A surface made largely of small, polar and acidic residues offers little hydrophobic bulk to bury, and a binder has to repay the cost of stripping water from its carboxylates and exposed backbone. That was the problem posed by this site on a bacterial UPF0033 domain-containing protein, where loops lay beside stretches of strand and helix. The binder was an antibody Fv. Every structure and outcome described here was computed, and none was measured.

Target sequence: MSAIVDATGLSCPQPVILTMNEIKKVGRGEITVLVDTVTSKENVSRAAIAQGWTLKSVEEEGETFRITITKS

Starting design: VH: EVQLVQSGAEVKKPGASVKVSCKASGYSFKSGKIHWVRQAPGQGLEWIGGITLIIGLAHYRRKFQGRVTMTADTSTSTVYMELSSLRSEDTAVYYCTRHRRKGDAVTLRYWGQGTLVTVSS VL: DVQVTQSPSSLSASVGDRVTITCRSSQSIDSDDGVSMLSWYLHKPGKAPQLLIYGASTRASGVPDRFSGSGSGTDFTLTISSLQPEDFATYYCLQVYDLPLTFGQGTKVEIK

Binder residues carry the prefix H: or L: for the heavy or light chain, numbered sequentially along each; target residues have no prefix.

In the starting model, H:Lys33 and H:Thr52 engaged target Asp6, while H:Ile54 and H:Ile55 rested on the strands. H:Arg101 reached Asp36 and the loop running from Thr8 to Cys12. The light chain met the far end of that loop and the adjoining helix at Pro13 and Gln14. This design was the first incumbent, the running best on which a trial was built and against which it was judged.

Trial 1 combined H:R101K with L:Y97L and was predicted to be strongly deleterious. The arginine had formed a salt bridge with Asp36 and hydrogen bonds to Ser11 and the Leu10 backbone, and the tyrosine had hydrogen-bonded to Gln14. The variant could not be placed reliably on the target. Lysine keeps the charge but lacks arginine's spread of donors, and leucine has no hydroxyl, so either loss may have mattered.

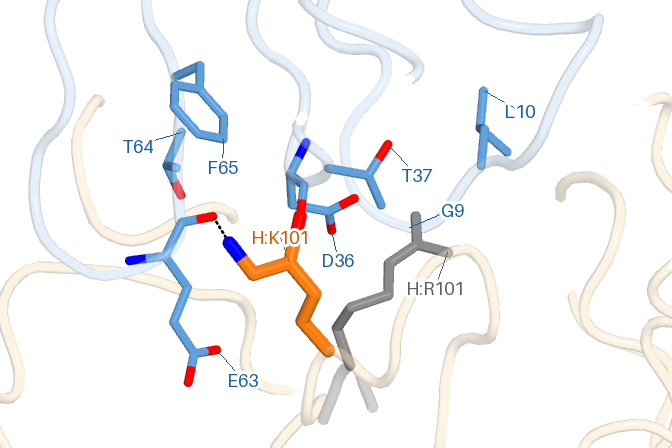
H:R101K near target Gly9, Leu10 and Asp36, with the old side chain gray, the new one orange and target residues blue. In every panel, a dashed line is a polar contact in that particular model; a bond that most other predictions lack is treated as absent in the text.

In trial 2, H:T52H, L:S31F and L:D32F made the modelled interaction much weaker. H:Thr52 had hydrogen-bonded to Asp6, and L:Asp32 had paired backbone to backbone with Cys12, which L:Ser31 only grazed. No dependable binding geometry emerged. Rings may have crowded positions that had held small polar groups.

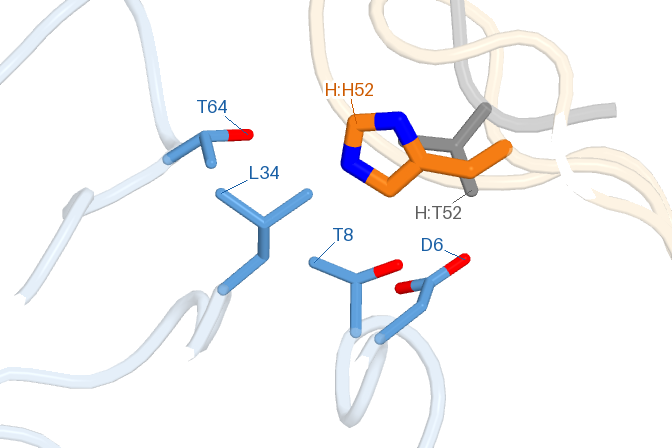
H:T52H with target Asp6, Thr8 and Leu34.

Trial 3 introduced H:S31N, H:I55V and L:L99Y, which were predicted to be beneficial and entered the incumbent together. Where L:Leu99 had merely brushed Leu10, tyrosine lay against it and hydrogen-bonded to the Thr8 backbone, although H:Lys33 lost its own bond to that backbone. H:Val55 kept the Leu34 contact, H:Asn31 stayed peripheral, and H:Leu57 now met Ile4. The tyrosine, offering both a ring and a polar tip, seemed the likeliest contributor but was not tested alone.

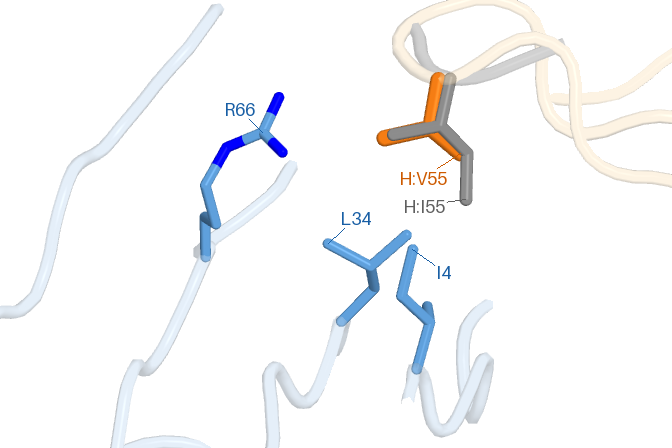
H:I55V with target Ile4, Leu34 and Arg66.

With H:D104R, L:S31N and L:Y97L in trial 4, the modelled interaction got weaker. L:Asn31 gained a hydrogen bond to Ser11, but the bonds to that serine from H:Arg101 and the backbone of H:104 disappeared. L:Leu97 still touched Gln14 without hydrogen-bonding to it. A second arginine may have unsettled the heavy chain's third loop, which also lost packing on Gly9.

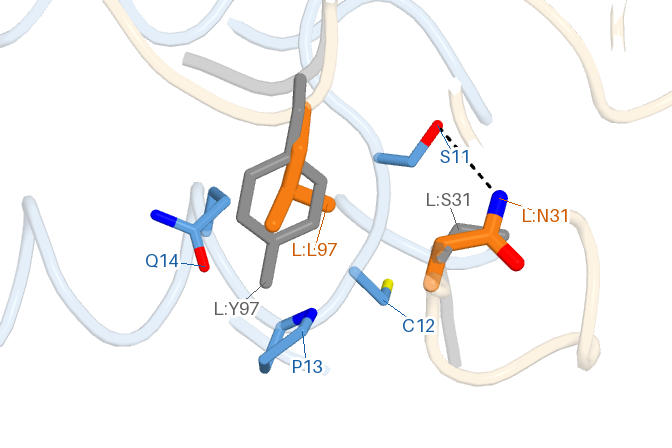
L:Y97L and L:S31N with target Ser11, Cys12, Pro13 and Gln14.

Trial 5, H:V106T alone, was predicted to be neutral, so valine stayed. Threonine, similar in shape, exchanged packing against Gly9 for a hydrogen bond to its backbone, while neighbouring contacts shifted in both directions. The new bond may only have repaid the cost of desolvating the hydroxyl.

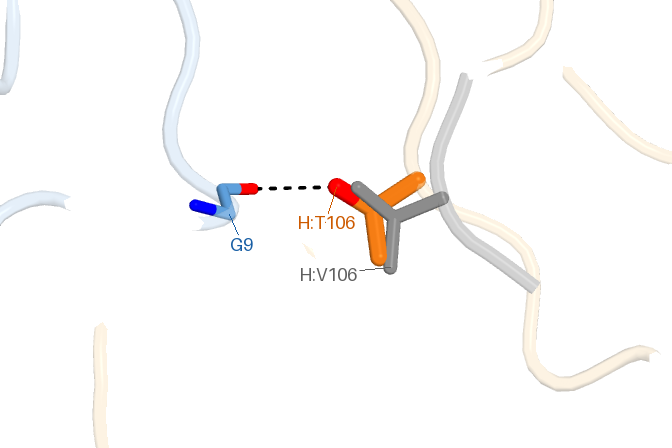
H:V106T beside target Gly9.

Trial 6 made H:K33Q, H:I54D and H:V106Y, and the set was predicted to be deleterious. Glutamine hydrogen-bonded to Thr8 but could not replace the lysine's salt bridge with Asp6. H:Asp54 gave up the isoleucine's packing against Glu61, while H:Tyr106 still covered Gly9. Removing a positive charge and adding a negative one plausibly suited this acidic surface poorly.

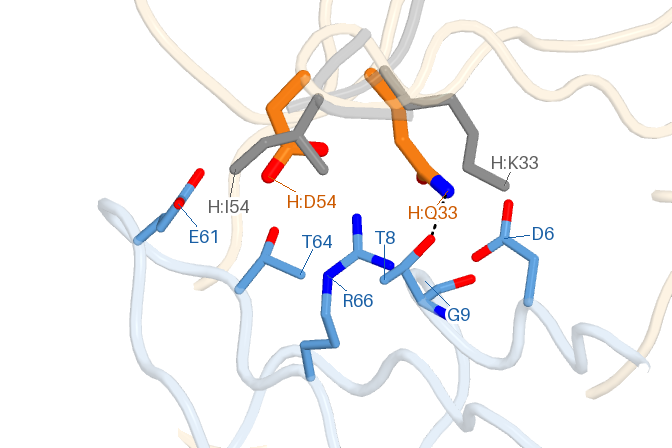
H:I54D and H:K33Q with target Asp6, Thr8, Glu61 and Thr64.

The single mutation H:R101T, in trial 7, weakened the modelled interaction. Threonine only skimmed Asp36 and Thr37, forfeiting the salt bridge, the hydrogen bonds to Leu10 and Ser11, and the packing on Gly9. New contacts between H:Asn31 and Glu63 did not compensate. This isolated the arginine's contribution, which probably came from having the reach and donors to engage separate target loops at once.

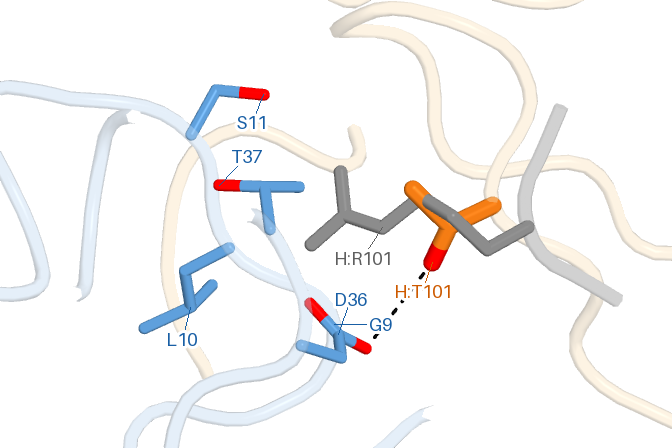
H:R101T with target Leu10, Ser11, Asp36 and Thr37.

Trial 8 brought together H:I54T, H:L57Y and L:D98I; they were predicted to be neutral and were not kept. H:Thr54 lay against Glu61 and Thr64, and H:Tyr57 extended the contact at Ile4 to Asp6. L:Ile98 replaced a hydrogen bond to Gln14 with packing. Either these positions were tolerant or gains and losses cancelled.

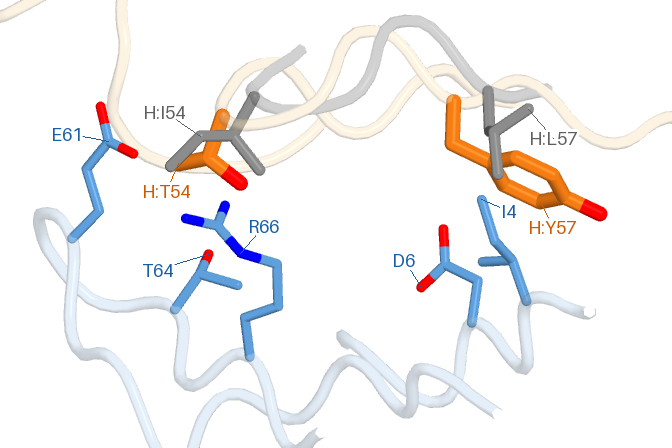
H:I54T and H:L57Y with target Ile4, Asp6, Glu61 and Thr64.

In trial 9, H:N31K and H:H99D made the modelled interaction stronger, and both were carried forward. The asparagine had hovered beside Glu61, Gly62 and Glu63, whereas the longer, charged lysine formed a salt bridge with Glu63. H:Asp99 lost the histidine's contact with Gly9 and found no lasting partner. The salt bridge was the more natural explanation, though the pair was not separated.

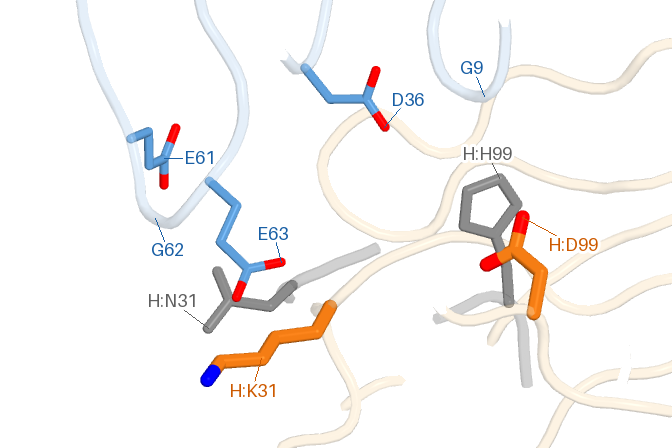
H:N31K and H:H99D with target Gly9, Asp36, Glu61 and Glu63.

Trial 10, comprising H:R101L, L:S31R and L:V96L, was predicted to be highly deleterious. H:Leu101 retained none of the arginine's network and only grazed Glu63. L:Arg31 settled against Ser11 as L:Met37 left it, and L:Leu96 remained marginal, like the valine. Leaving Asp36 without its charged partner probably accounted for part of the decline.

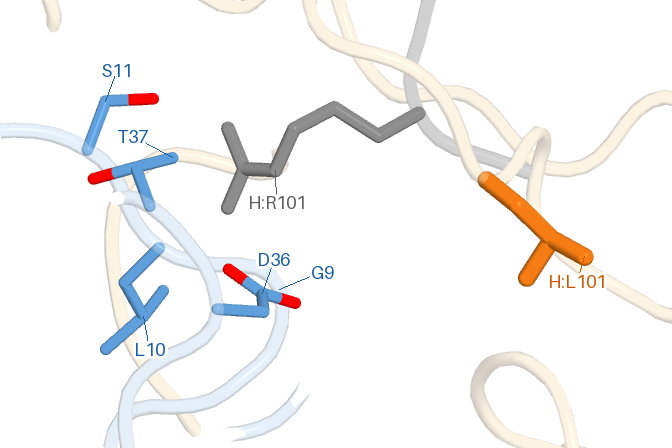
H:R101L with target Gly9, Ser11 and Asp36.

Trial 11 restored starting residues through H:V55I and H:D99H and added L:V96S; the combination was predicted to be beneficial and became the incumbent. The returning histidine now hydrogen-bonded to Asp36, a partner that aspartate would tend to repel. H:Ile55 still lay on Leu34, and L:Ser96 hardly reached the target. Elsewhere, H:Arg98 and H:Arg100 gained salt bridges with Glu63, H:Lys33 regained its bond to the Thr8 backbone, and L:Tyr97 lost its bond to Gln14. The gain may have reflected a wider resettling of the loops.

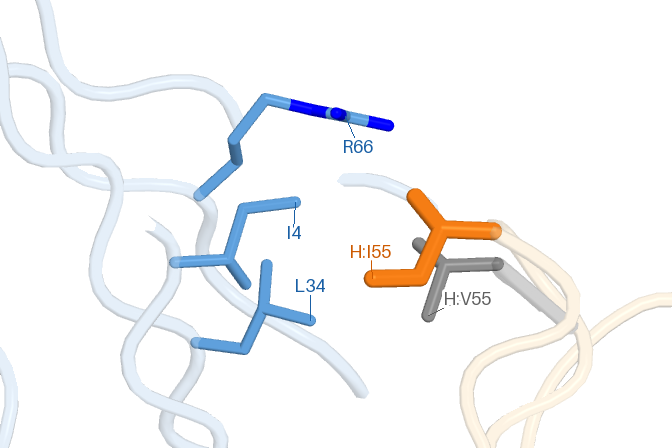
H:V55I with target Ile4, Leu34 and Arg66.

After H:R101I, L:Y97W and L:Y99N in trial 12, the modelled interaction got far weaker. The mutations removed the arginine that held Asp36, enlarged the ring beside Gln14, and shortened the side chain that had spanned Thr8 and Leu10. The resulting complex was too uncertain to show what the replacements did.

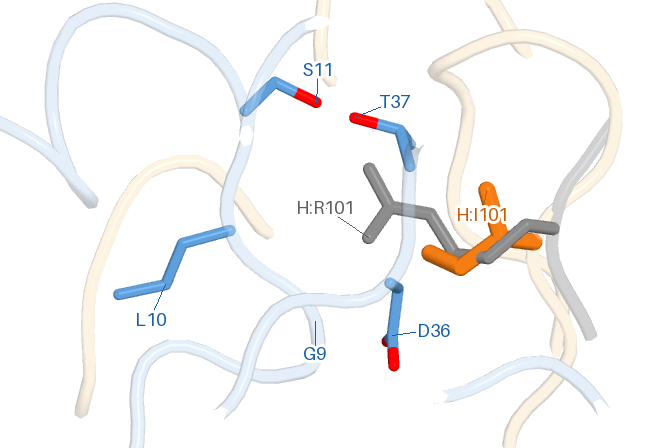
H:R101I with target Leu10, Asp36 and Thr37.

Trial 13 paired H:R101S with L:D32E and was predicted to be severely deleterious. Again the model gave no trustworthy arrangement. Serine was presumably too short to link Asp36 with Leu10 and Ser11, and any added cost of lengthening L:Asp32, which had nestled against Cys12 and Pro13, remained unresolved.

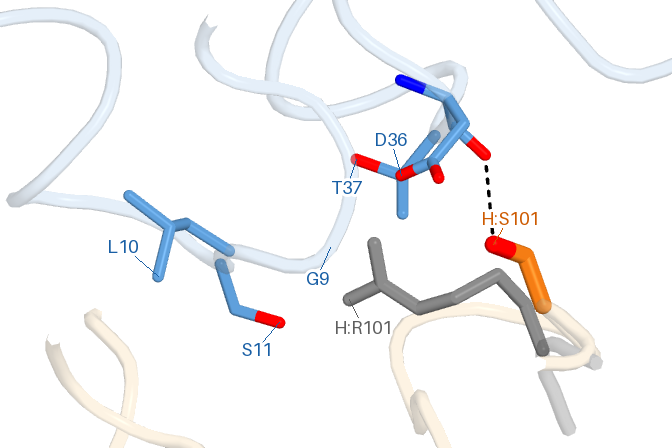
H:R101S with target Leu10, Ser11 and Asp36.

In trial 14, H:T52G, H:I54K and H:D104H left the modelled interaction much weaker. Glycine lost the threonine's hydrogen bonds to Asp6 and Thr8. H:Lys54, despite its complementary charge, scarcely met Glu61, where isoleucine had packed. H:His104 preserved the backbone bond to Ser11. The Glu63 salt bridges of H:Arg98 and H:Arg100 also vanished, as did the bond from H:His99 to Asp36, suggesting a disturbance beyond the mutated sites.

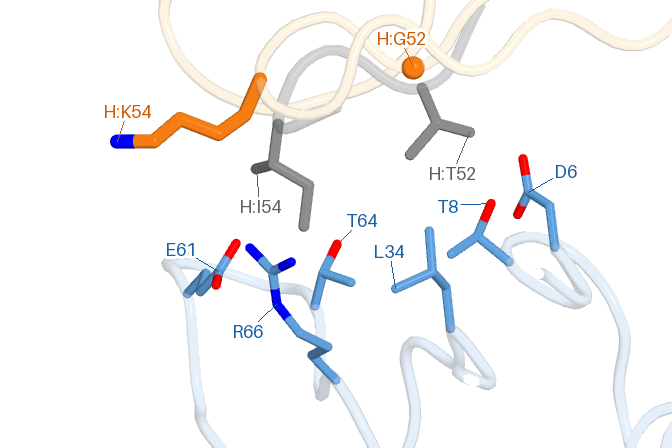
H:I54K and H:T52G with target Asp6, Thr8, Glu61 and Thr64.

Trial 15 tested H:D104E, H:A105I and L:Y97F, which together were predicted to be strongly deleterious. Local contacts did not explain this: H:Glu104 kept the backbone bond to Ser11 and also bonded through its side chain, H:Ile105 stayed off the target, and L:Phe97 touched Pro13 as well as Gln14. However, H:Arg98 and H:Arg100 lost their salt bridges with Glu63, perhaps because the heavy chain's third loop shifted.

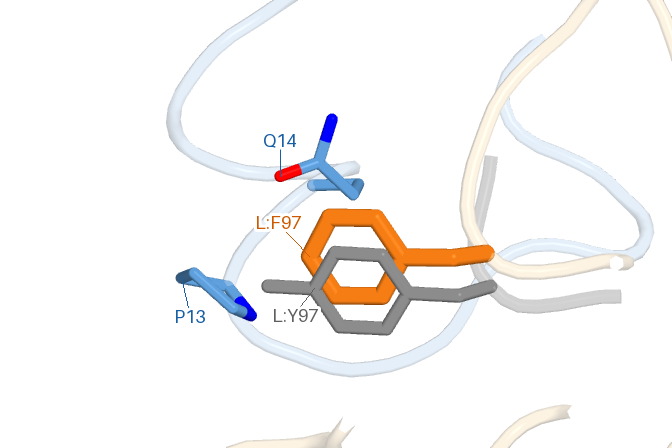
L:Y97F with target Pro13 and Gln14.

With H:V106F alone, in trial 16, the modelled interaction got stronger, and phenylalanine joined the incumbent. Both residues rested on Gly9, so the pattern of contacts did not explain the gain. Glycine leaves its backbone exposed, and a flat ring may have covered it more fully. Tyrosine had appeared here in the unfavorable trial 6, but its companion mutations could have masked a similar benefit.

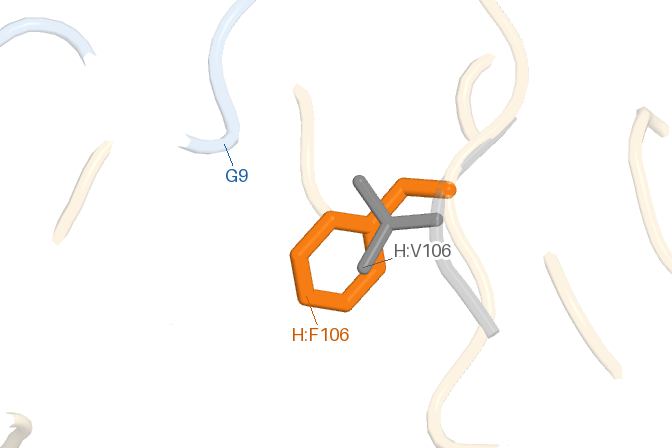
H:V106F beside target Gly9.

Trial 17 combined H:T52M, L:S31D and L:Y99E and was predicted to be very deleterious. Methionine removed the hydroxyl serving Asp6 and Thr8, glutamate removed the ring against Leu10, and aspartate replaced a serine at the fringe of Ser11 and Cys12. No reliable placement was found, so repulsion between the added carboxylates and the acidic site remained a conjecture.

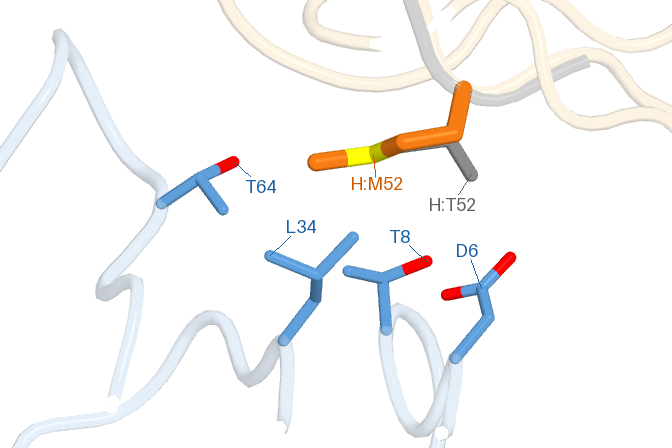
H:T52M with target Asp6, Thr8 and Leu34.

In trial 18, H:I54V, H:R100P and L:D32L greatly weakened the modelled interaction. H:Val54 and L:Leu32 kept their predecessors' contacts, including the latter's backbone bond to Cys12. Proline lost the arginine's salt bridge with Glu63, and neighbouring H:His99 and H:Arg101 let go of Asp36 and Gly9, respectively. H:Lys30 gained a salt bridge with Glu61, but proline's constrained backbone may have cost more by distorting the loop.

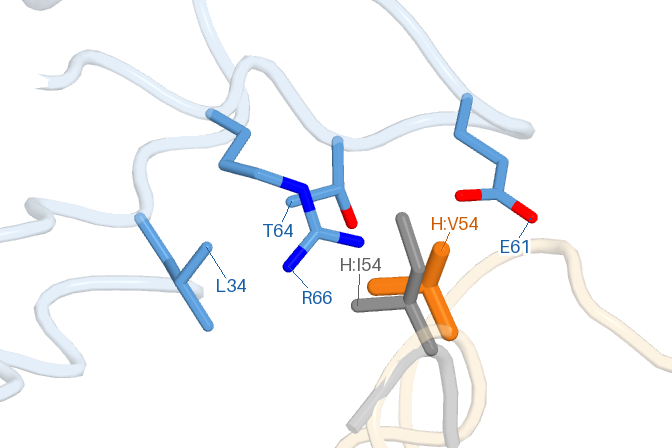
H:I54V with target Leu34, Glu61 and Thr64.

The best design overall was the incumbent from trial 16, whose modelled interaction was far stronger than that of the start. It differed by H:S31K, H:V106F, L:V96S and L:L99Y. In its model, H:Lys31 lay against Glu61 and Gly62, and H:Arg100 supplied the salt bridge to Glu63.

Final design: VH: EVQLVQSGAEVKKPGASVKVSCKASGYSFKKGKIHWVRQAPGQGLEWIGGITLIIGLAHYRRKFQGRVTMTADTSTSTVYMELSSLRSEDTAVYYCTRHRRKGDAFTLRYWGQGTLVTVSS VL: DVQVTQSPSSLSASVGDRVTITCRSSQSIDSDDGVSMLSWYLHKPGKAPQLLIYGASTRASGVPDRFSGSGSGTDFTLTISSLQPEDFATYYCLQSYDYPLTFGQGTKVEIK

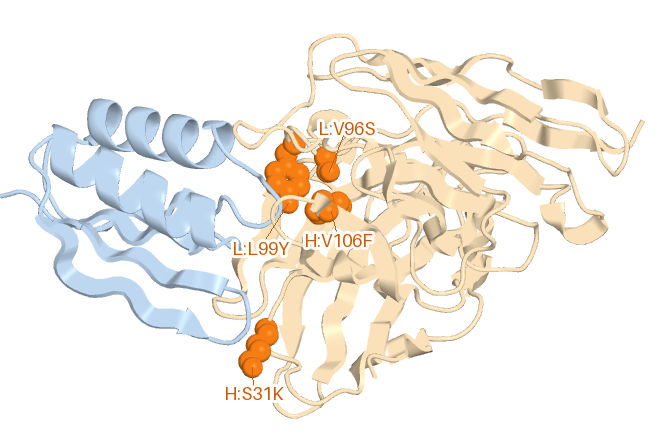
The whole final complex, with the target pale blue, the binder pale orange and side chains that differ from the start as orange spheres.

Taken together, the predictions favored positive charges and hydrogen-bond donors placed to reach the target's carboxylates. The clearest case was H:Arg101, linking Asp36 to Leu10 and Ser11. Evidence from combined mutations also supported H:Lys33 and the small hydroxyl side chain of H:Thr52 at Asp6, H:His99 at Asp36, and H:Arg100 and H:Lys31 near Glu63. Along the loop and helix, the favored design used aromatic rings: H:Phe106 over Gly9, L:Tyr99 at Thr8 and Leu10, and L:Tyr97 against Pro13 and Gln14, with the backbone of L:Asp32 holding Cys12. Uncharged, branched side chains at H:54 and H:55 suited the strands. The predictions argued against replacing H:Arg101 and, less directly, against bulk or glycine at H:52, charge at H:54, proline at H:100, and extra carboxylates facing the target's acidic residues.